# Substitutions in a minibinder against an Intrasporangiaceae type VI secretion protein

The starting design is a 68-residue minibinder that lays its second helix across the strands of a type VI secretion protein from Intrasporangiaceae. The target sequence may be just one domain of that protein.

Target: MDAFMKFDGIEGSSQSKDHKGAVDVLSWNWGVTTPTNGSGSGGSSGRPRAHEFRIVHHYDLASPHLASFAATGKHLKDATLNVAHSGARKDFLTVTMKDLVVTEVLVSGDEDDVDEEVALQPAWIRFDYAEPGPGGGASGRTSSVTWDIRSNKMG

Starting design: MPFPLPRSIEELLEGVDFDYRREGGQIRIELRSGGRVLVTVHIRAVDDPTPLDLHLVRKALRKFERAQ

Co-folded model of the target and the binder:
């Protein structure tokens, strides 16, 4: 499975044919948690909390710029994660984020690699899923969600 | 009695002969085979490991597998 992130205005080192200039993402995660108070009424009692979007990648051309955004608090206009099965020509998952703060950059060096984690807090996030068909093409079945996190509005 | 590792780290190391200790703000983990330390990895001493912390342990495990 191959994942790539393109940050607006920032060139990464990816040599992928379809995502040249993106960042090659080794792993990523995101989540949303809605607190409950254990009430027997079955209702939720708090606002949903979006977790930071976190990626791990090898240190690359994007890394110094991302550290600068983290140090200054400057907002990135957008960032897009694209995920495809290995060898597939079409992404099955696209995550679009807008108006992001880089909240954390962690760098680790050892004898093998320099690796980096980047934490992002978007104001707006969208997931687009395209079901793979036989042979790795699109089946035509899709699903999507958009969340304006700042205003807590779904679409 | 040693301090507990975060659960996510313990799960990655399941079935591996290892030793660990706290060294300031870090945890030193030593992966062993036949009584010898083959790979050493340092991660942050935090209660809730991040993806980078997990990545570093996984990298150490791959290096450990190759060294056996």
């Amino acid at each position: 499975m191959d994942a790539f992130m393109k940050f607006d205005g920032i060139e990464g080192s990816s040599q992928s044919k379809d995502h040249k200039g993106a960042v090659d993402v080794l792993s990523w995660n995101w989540g949303v948690t809605t607190p409950t108070n254990g009430s027997g009424s079955g209702g939720s009692s708090g606002r949903p909390r979006a977790h930071e979007f976190r990626i791990v990648h090898h240190y690359d051309l994007a890394s110094p710029h991302l550290a600068s955004f983290a140090a200054t608090g400057k907002h990135l206009k957008d960032a897009t994660l694209n995920v495809a099965h290995s060898g597939a020509r079409k992404d099955f998952l696209t995550v679009t984020m807008k108006d992001l703060v880089v909240t954390e950059v962690l760098v680790s060096g050892d004898e093998d690699d320099v690796d980096e984690e980047v934490a992002l807090q978007p104001a707006w996030i969208r997931f687009d899923y395209a079901e793979p068909g036989p042979g790795g093409g699109a089946s035509g079945r899709t699903s999507s969600v958009t969340w304006d996190i700042r205003s807590n509005k779904m679409g | 009695m040693p301090f507990p590792l975060p659960r996510s780290i313990e799960e990655l190391l399941e079935g591996v002969d290892f030793d660990y200790r706290r060294e300031g703000g870090q945890i030193r983990i030593e992966l062993r085979s036949g009584g010898r330390v083959l790979v050493t990895v340092h991660i942050r001493a935090v209660d809730d490991p991040t993806p980078l912390d997990l990545h570093l342990v996984r990298k150490a495990l791959r290096k450990f597998e190759r060294a056996q």

The binder's Thr50, just before the helix, hydrogen-bonds to target Glu117. Binder residues Pro51, Leu52, His55 and Leu56 rest on the strands, while its Lys59 and Lys63 form salt bridges in and beside an acidic target loop running from Asp110 to Asp113.

All structures and binding effects here are computed rather than measured, so they may be mistaken. Each step modifies the baseline, meaning the best design so far.

## 1. Leu52→Ala

The binder's Leu52 packs against target Leu106, Asp115 and Glu117, and its backbone hydrogen-bonds to Glu117. With alanine, the modelled interaction gets weaker, so leucine stays. The variant has no reliable pose, but a lone methyl group probably leaves a gap where leucine covered the strands.

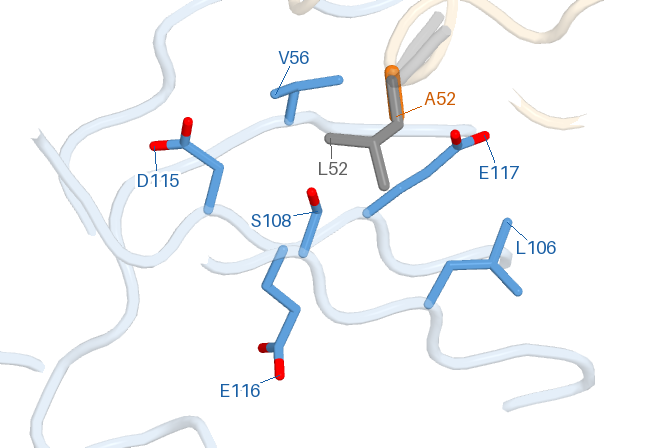
Leu52→Ala overlaid on the baseline pose near target Leu106, Asp115 and Glu117, with the old side chain gray, the new one orange and target residues blue. Here and below, any dashes link polar atoms that lie close in one sampled model; the text counts only contacts that most of the models share.

## 2. Lys59→Leu

Binder Lys59 forms salt bridges with target Asp110, Asp113 and Asp115. Leucine is predicted to be deleterious and is dropped. No dependable binding mode emerges. A hydrocarbon side chain cannot pair with carboxylates, which is the likely cost.

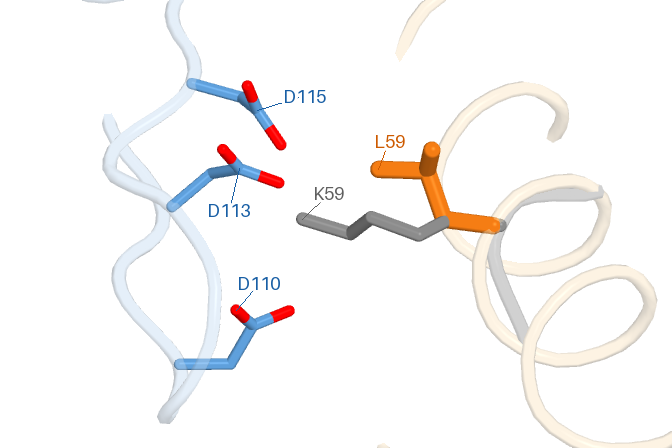
Lys59→Leu overlaid on the baseline pose, with target Asp110, Asp113 and Asp115.

## 3. Pro51→Leu

At the start of the helix, binder Pro51 touches target Arg54 and Glu117. Computed binding goes up with leucine, and this becomes the baseline.

Leu51 still meets Arg54 but also reaches target Ser27, Trp28, Ile55 and Val56, and its backbone hydrogen-bonds to Glu117. The binder's Leu52 gains contact with Val56 too. The longer side chain probably buries more strand surface, and leucine has a backbone NH to donate, which proline lacks.

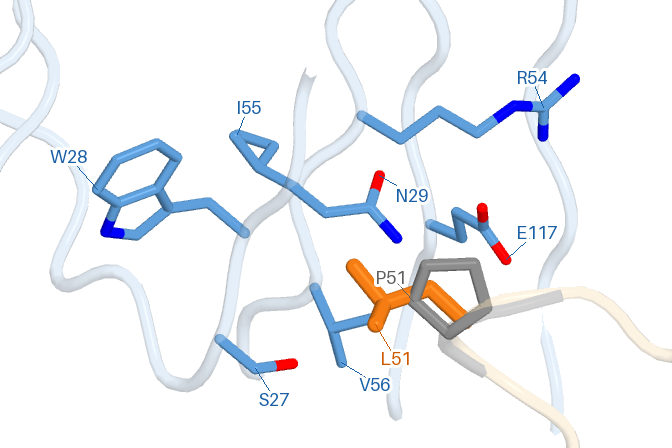
Pro51→Leu among target Ser27, Trp28, Arg54, Ile55, Val56 and Glu117.

## 4. Leu51→Phe and Leu56→His

Binder Leu51 holds the patch around target Trp28 and Val56, whereas binder Leu56 now only grazes target Ser108, Asp110 and Asp115. Together, the substitutions are expected to reduce affinity sharply, and neither is kept. The pose becomes uncertain. A rigid ring may not fit where Leu51 sits, but the histidine could also be responsible.

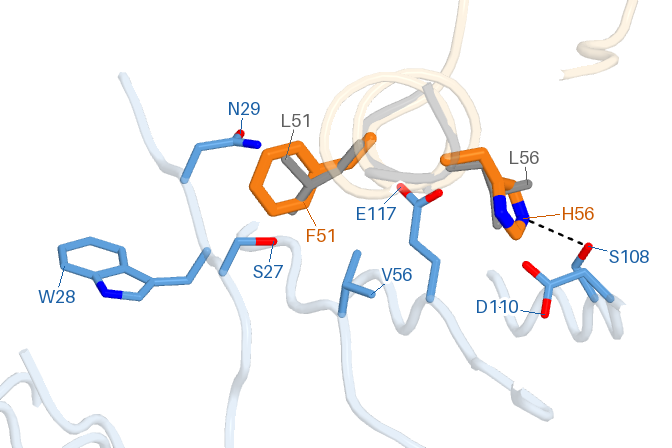
Leu51→Phe and Leu56→His, with target Trp28, Val56, Ser108 and Asp110.

## 5. His42→Arg and Thr50→Ser

His42, on the binder's third strand, has no persistent target contact. Binder Thr50 touches target Leu106 and hydrogen-bonds to Glu117. This variant is predicted to bind better, and both substitutions carry forward.

Ser50 keeps the hydrogen bond without the Leu106 contact, and Arg42 makes no lasting contact. These contacts do not explain the gain. Extra positive charge might suit the acidic site, but neither substitution can be credited individually.

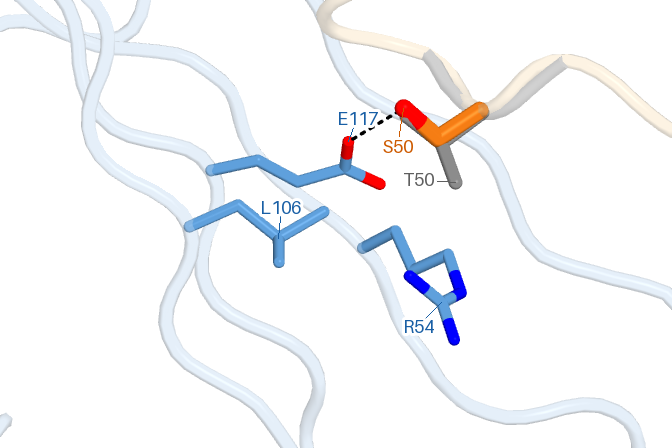
Thr50→Ser beside target Arg54, Leu106 and Glu117.

## 6. Lys59→Asn

Binder Lys59 is still paired with target Asp110, Asp113 and Asp115. With asparagine, the modelled interaction gets much weaker, and lysine stays.

Asn59 only brushes Asp113, and the binder's Lys63 trades its salt bridge to target Glu111 for one to Asp110. Polarity alone seems insufficient here, since asparagine lacks both the charge and the reach of lysine.

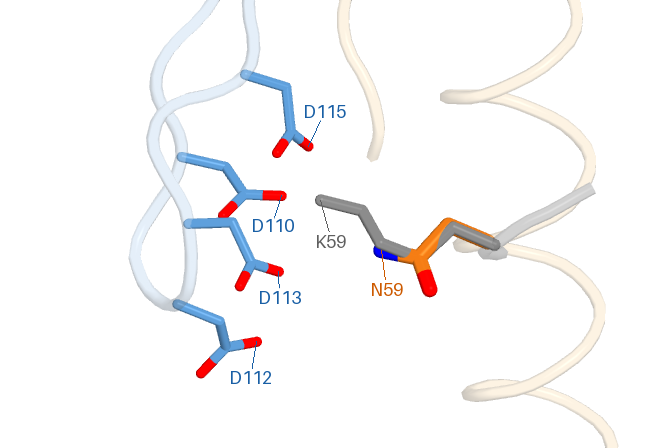
Lys59→Asn facing target Asp110, Asp113 and Asp115.

## 7. Leu51→Tyr and Lys63→Glu

Binder Leu51 lies on the strands around target Trp28 and Val56, and binder Lys63 pairs with target Glu111 and Asp112. Computed binding falls steeply with this pair, which is discarded. No trustworthy pose is found. Tyrosine may crowd the strands and glutamate may repel the acidic loop, but the two effects cannot be separated.

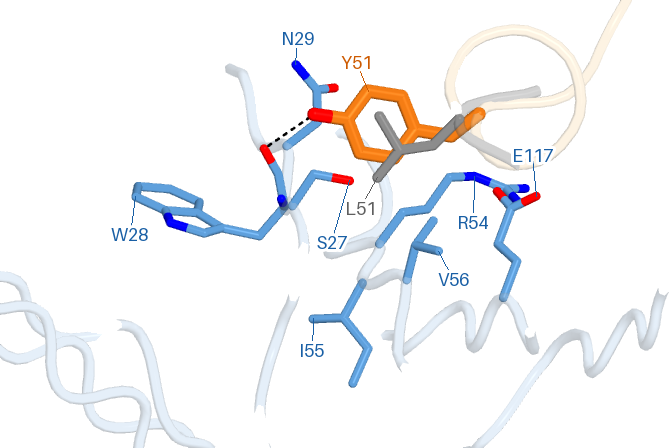
Leu51→Tyr near target Ser27, Trp28, Arg54 and Val56.

## 8. Leu52→Gln

Binder Leu52 now contacts target Val56, Leu106, Ser108, Asp115 and Glu117. Glutamine is predicted to be strongly deleterious, leaving the baseline unchanged. The variant cannot be placed with confidence. Glutamine is roughly leucine's size, which suggests that this spot needs nonpolar character as well as bulk.

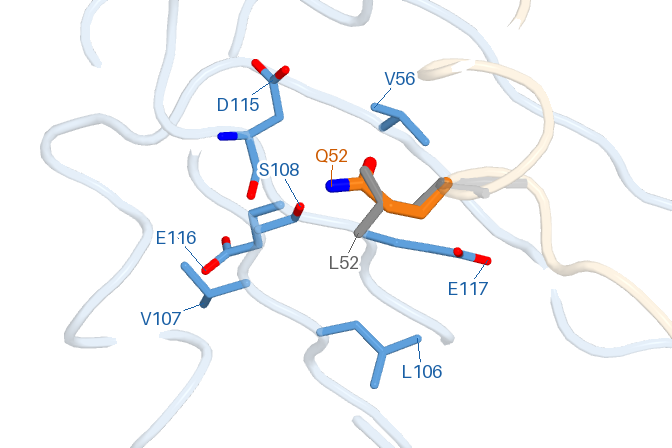
Leu52→Gln among target Val56, Leu106, Ser108, Asp115 and Glu117.

## 9. Leu56→Lys

The binder's Leu56 makes only glancing contact with target Ser108, Asp110 and Asp115. The lysine variant is predicted to bind worse and is set aside.

Lys56 packs against Ser108 and hydrogen-bonds to it, but forms no salt bridge, so the added contact does not account for the result. Perhaps it fails to repay the cost of restraining and partly desolvating a flexible, charged side chain.

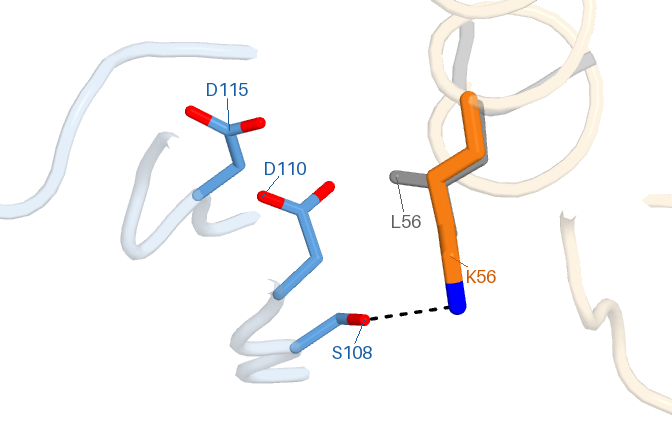
Leu56→Lys beside target Ser108, Asp110 and Asp115.

## 10. Lys63→Ser

Binder Lys63 forms salt bridges with target Glu111 and Asp112. Serine is expected to reduce affinity, so lysine is retained. Ser63 has no sustained target contact, suggesting that these salt bridges contribute even at the edge of the interface.

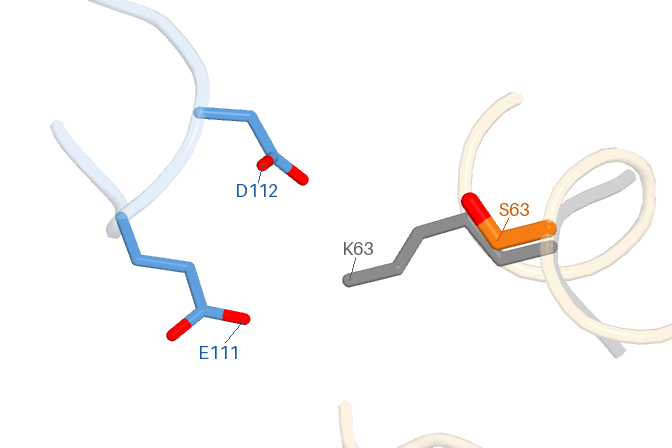
Lys63→Ser opposite target Glu111 and Asp112.

## 11. Lys59→Arg

Binder Lys59 sits among target Asp110, Asp113 and Asp115. With arginine, computed binding goes down, and the baseline stands.

Arg59 keeps those salt bridges and packs on Asp113, but the binder's His55 loses its hydrogen bond to Asp115. Charge is apparently only part of the requirement: the broad guanidinium group may fit this cluster less comfortably than lysine's compact amine.

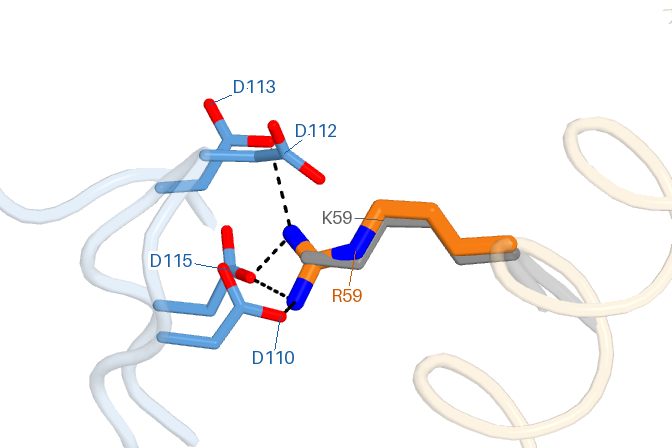
Lys59→Arg with target Asp110, Asp113 and Asp115.

## 12. Leu51→Glu

Binder Leu51 covers target Ser27, Trp28, Arg54, Ile55 and Val56. Glutamate is predicted to bind far worse and is not adopted.

Glu51 hydrogen-bonds to target Asn29, packs on Asn29 and Arg54, and keeps the backbone bond to Glu117, while binder Leu52 picks up target Val107. However, position 51 loses Ser27, Trp28, Ile55 and Val56. The new polar contact probably cannot replace that packing.

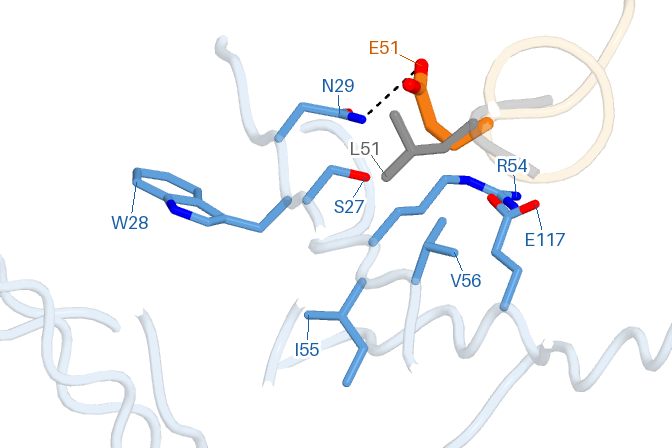
Leu51→Glu with target Trp28, Asn29, Arg54, Val56 and Glu117.

## 13. Leu52→Asp

Binder Leu52 nestles against target Val56 and Leu106, close to Asp115 and Glu117. Aspartate makes the modelled interaction much weaker, and leucine remains. No credible pose results. The substitution likely both removes hydrophobic packing and pushes a negative charge toward the target's carboxylates.

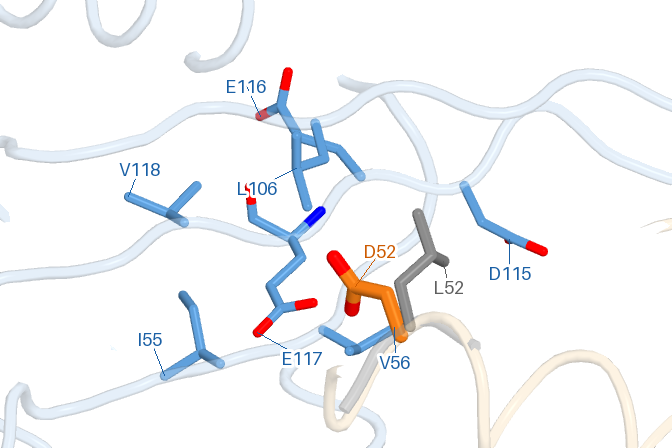
Leu52→Asp overlaid on the baseline pose, with target Val56, Leu106, Asp115 and Glu117.

## 14. His55→Phe

Binder His55 packs on target Leu26, Val56 and Asp115, and hydrogen-bonds to Asp115. Phenylalanine is expected to enhance affinity and joins the baseline.

Phe55 keeps the same packing partners but gives up the hydrogen bond. A nonpolar ring probably suits Leu26 and Val56 better, and Asp115 still has the binder's Lys59 as a partner.

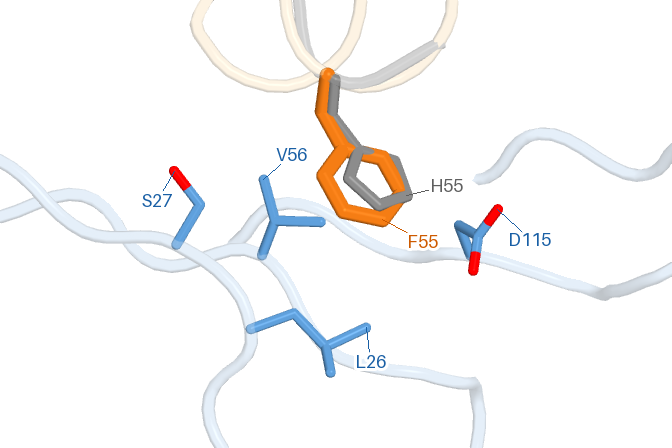
His55→Phe against target Leu26, Val56 and Asp115.

## 15. Glu11→Asp

Glu11, in the binder's first helix, makes no steady contact with the target. Aspartate is predicted to be deleterious and is left out. Asp11 has no such contact either, so the interface offers no explanation. Aspartate's lower helix propensity is one possible cause.

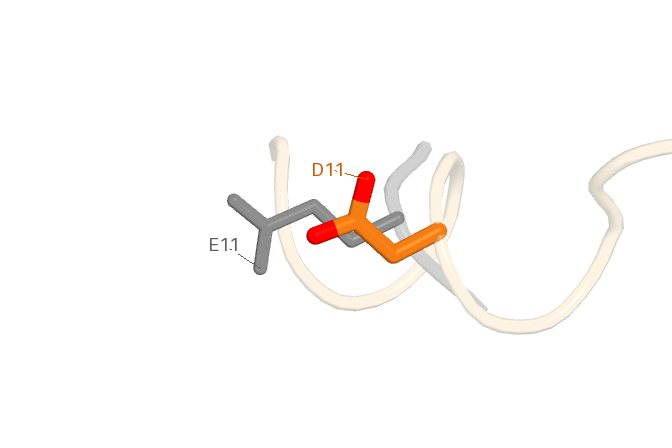
Glu11→Asp, with no target residue close enough to draw.

## 16. Glu30→Asp

Glu30, on the binder's second strand, has no regular partner on the target. Computed binding drops with aspartate, so glutamate stays.

Asp30 likewise makes no lasting contact, although binder Arg44 gains a hydrogen bond to the backbone of target Val107. That does not explain a loss, which might instead reflect aspartate's poorer fit in strands.

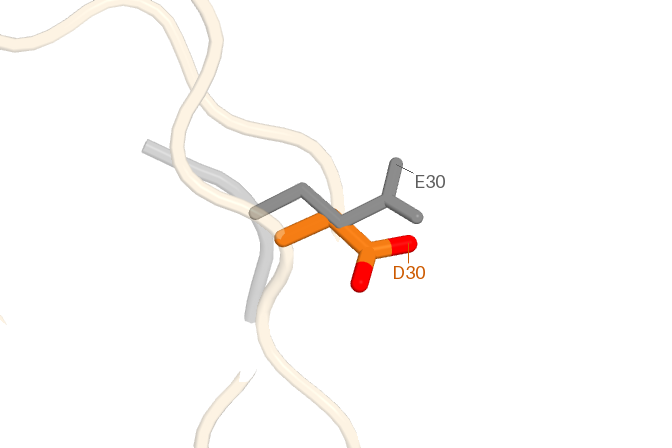
Glu30→Asp, with no target residue within drawing range.

## 17. Leu52→Arg

In this baseline, binder Leu52 packs on target Val56, Leu106, Asp115 and Glu117. Arginine is expected to reduce affinity greatly and is rejected. The binding mode is unresolved. Despite the nearby acids, a long, charged side chain seems a poor replacement for leucine against Val56 and Leu106.

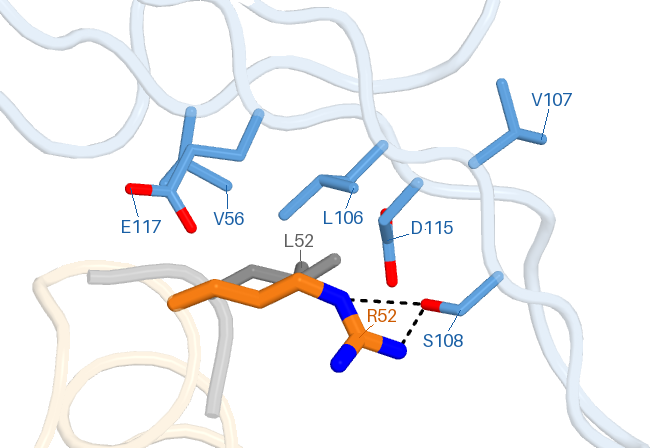
Leu52→Arg near target Val56, Leu106, Asp115 and Glu117.

## 18. Arg32→Tyr and Val37→Ala

Arg32 and Val37 lie on the binder's second and third strands, and neither consistently touches the target. The modelled interaction gets weaker, and both original residues stay. The replacements make no stable target contact either, leaving the loss unexplained. Reduced positive charge or a less stable sheet could contribute.

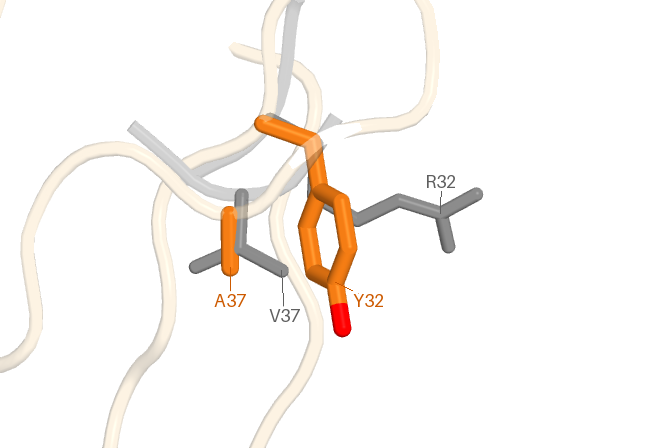
Arg32→Tyr and Val37→Ala, with no target residue near enough to show.

## 19. Leu52→Gln

This repeats the substitution from step 8, now with Phe55 in the binder and its Leu52 still against target Val56, Leu106, Asp115 and Glu117. The variant is predicted to bind much worse and is not kept. Again there is no reliable pose, so the neighbouring phenylalanine does not appear to ease the need for leucine.

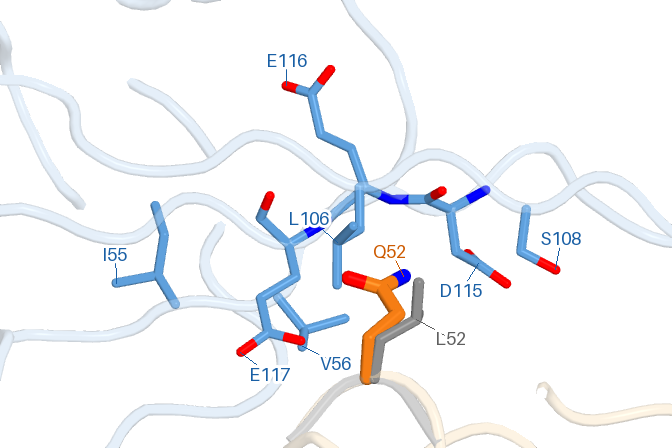
Leu52→Gln overlaid on the baseline pose, with target Val56, Leu106, Asp115 and Glu117.

## The resulting design

The best design comes from step 14 and carries His42→Arg, Thr50→Ser, Pro51→Leu and His55→Phe. It is predicted to bind far better than the start, with a confidently modelled interface.

Final design: MPFPLPRSIEELLEGVDFDYRREGGQIRIELRSGGRVLVTVRIRAVDDPSLLDLFLVRKALRKFERAQ

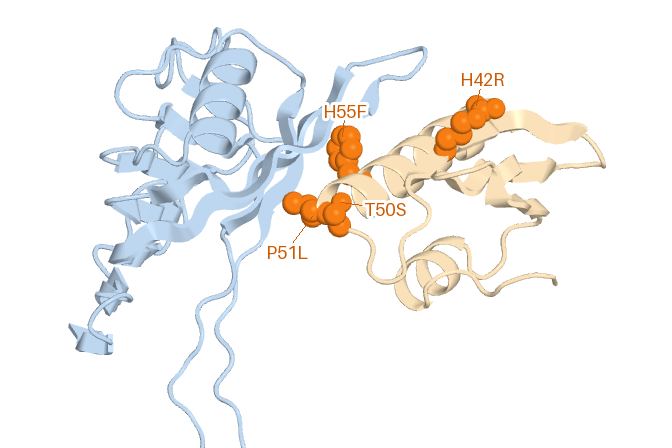
The final complex, with the target pale blue, the binder pale orange and side chains that differ from the start as orange spheres.

## What this target wants

The predictions favor nonpolar side chains on the target's strands: binder Leu51 against Trp28, Ile55 and Val56, binder Leu52 against Val56 and Leu106, and binder Phe55 against Leu26 and Val56. Target Glu117 anchors this end of the helix through hydrogen bonds from the binder's Ser50 and the backbones of Leu51 and Leu52. Further along, they favor lysine at binder position 59 for target Asp110, Asp113 and Asp115, and at position 63 for Glu111 and Asp112.

They argue against small, polar or charged residues at binder position 52, glutamate at 51, lysine at 56, and replacing either interface lysine, even with arginine at 59. Aromatics at 51 look risky, though they were only tried alongside other substitutions. Positions away from the interface also deserve care, as even conservative changes there lower computed binding. Overall, the predictions favor well-fitted hydrophobic packing and well-placed lysines over extra hydrogen bonds.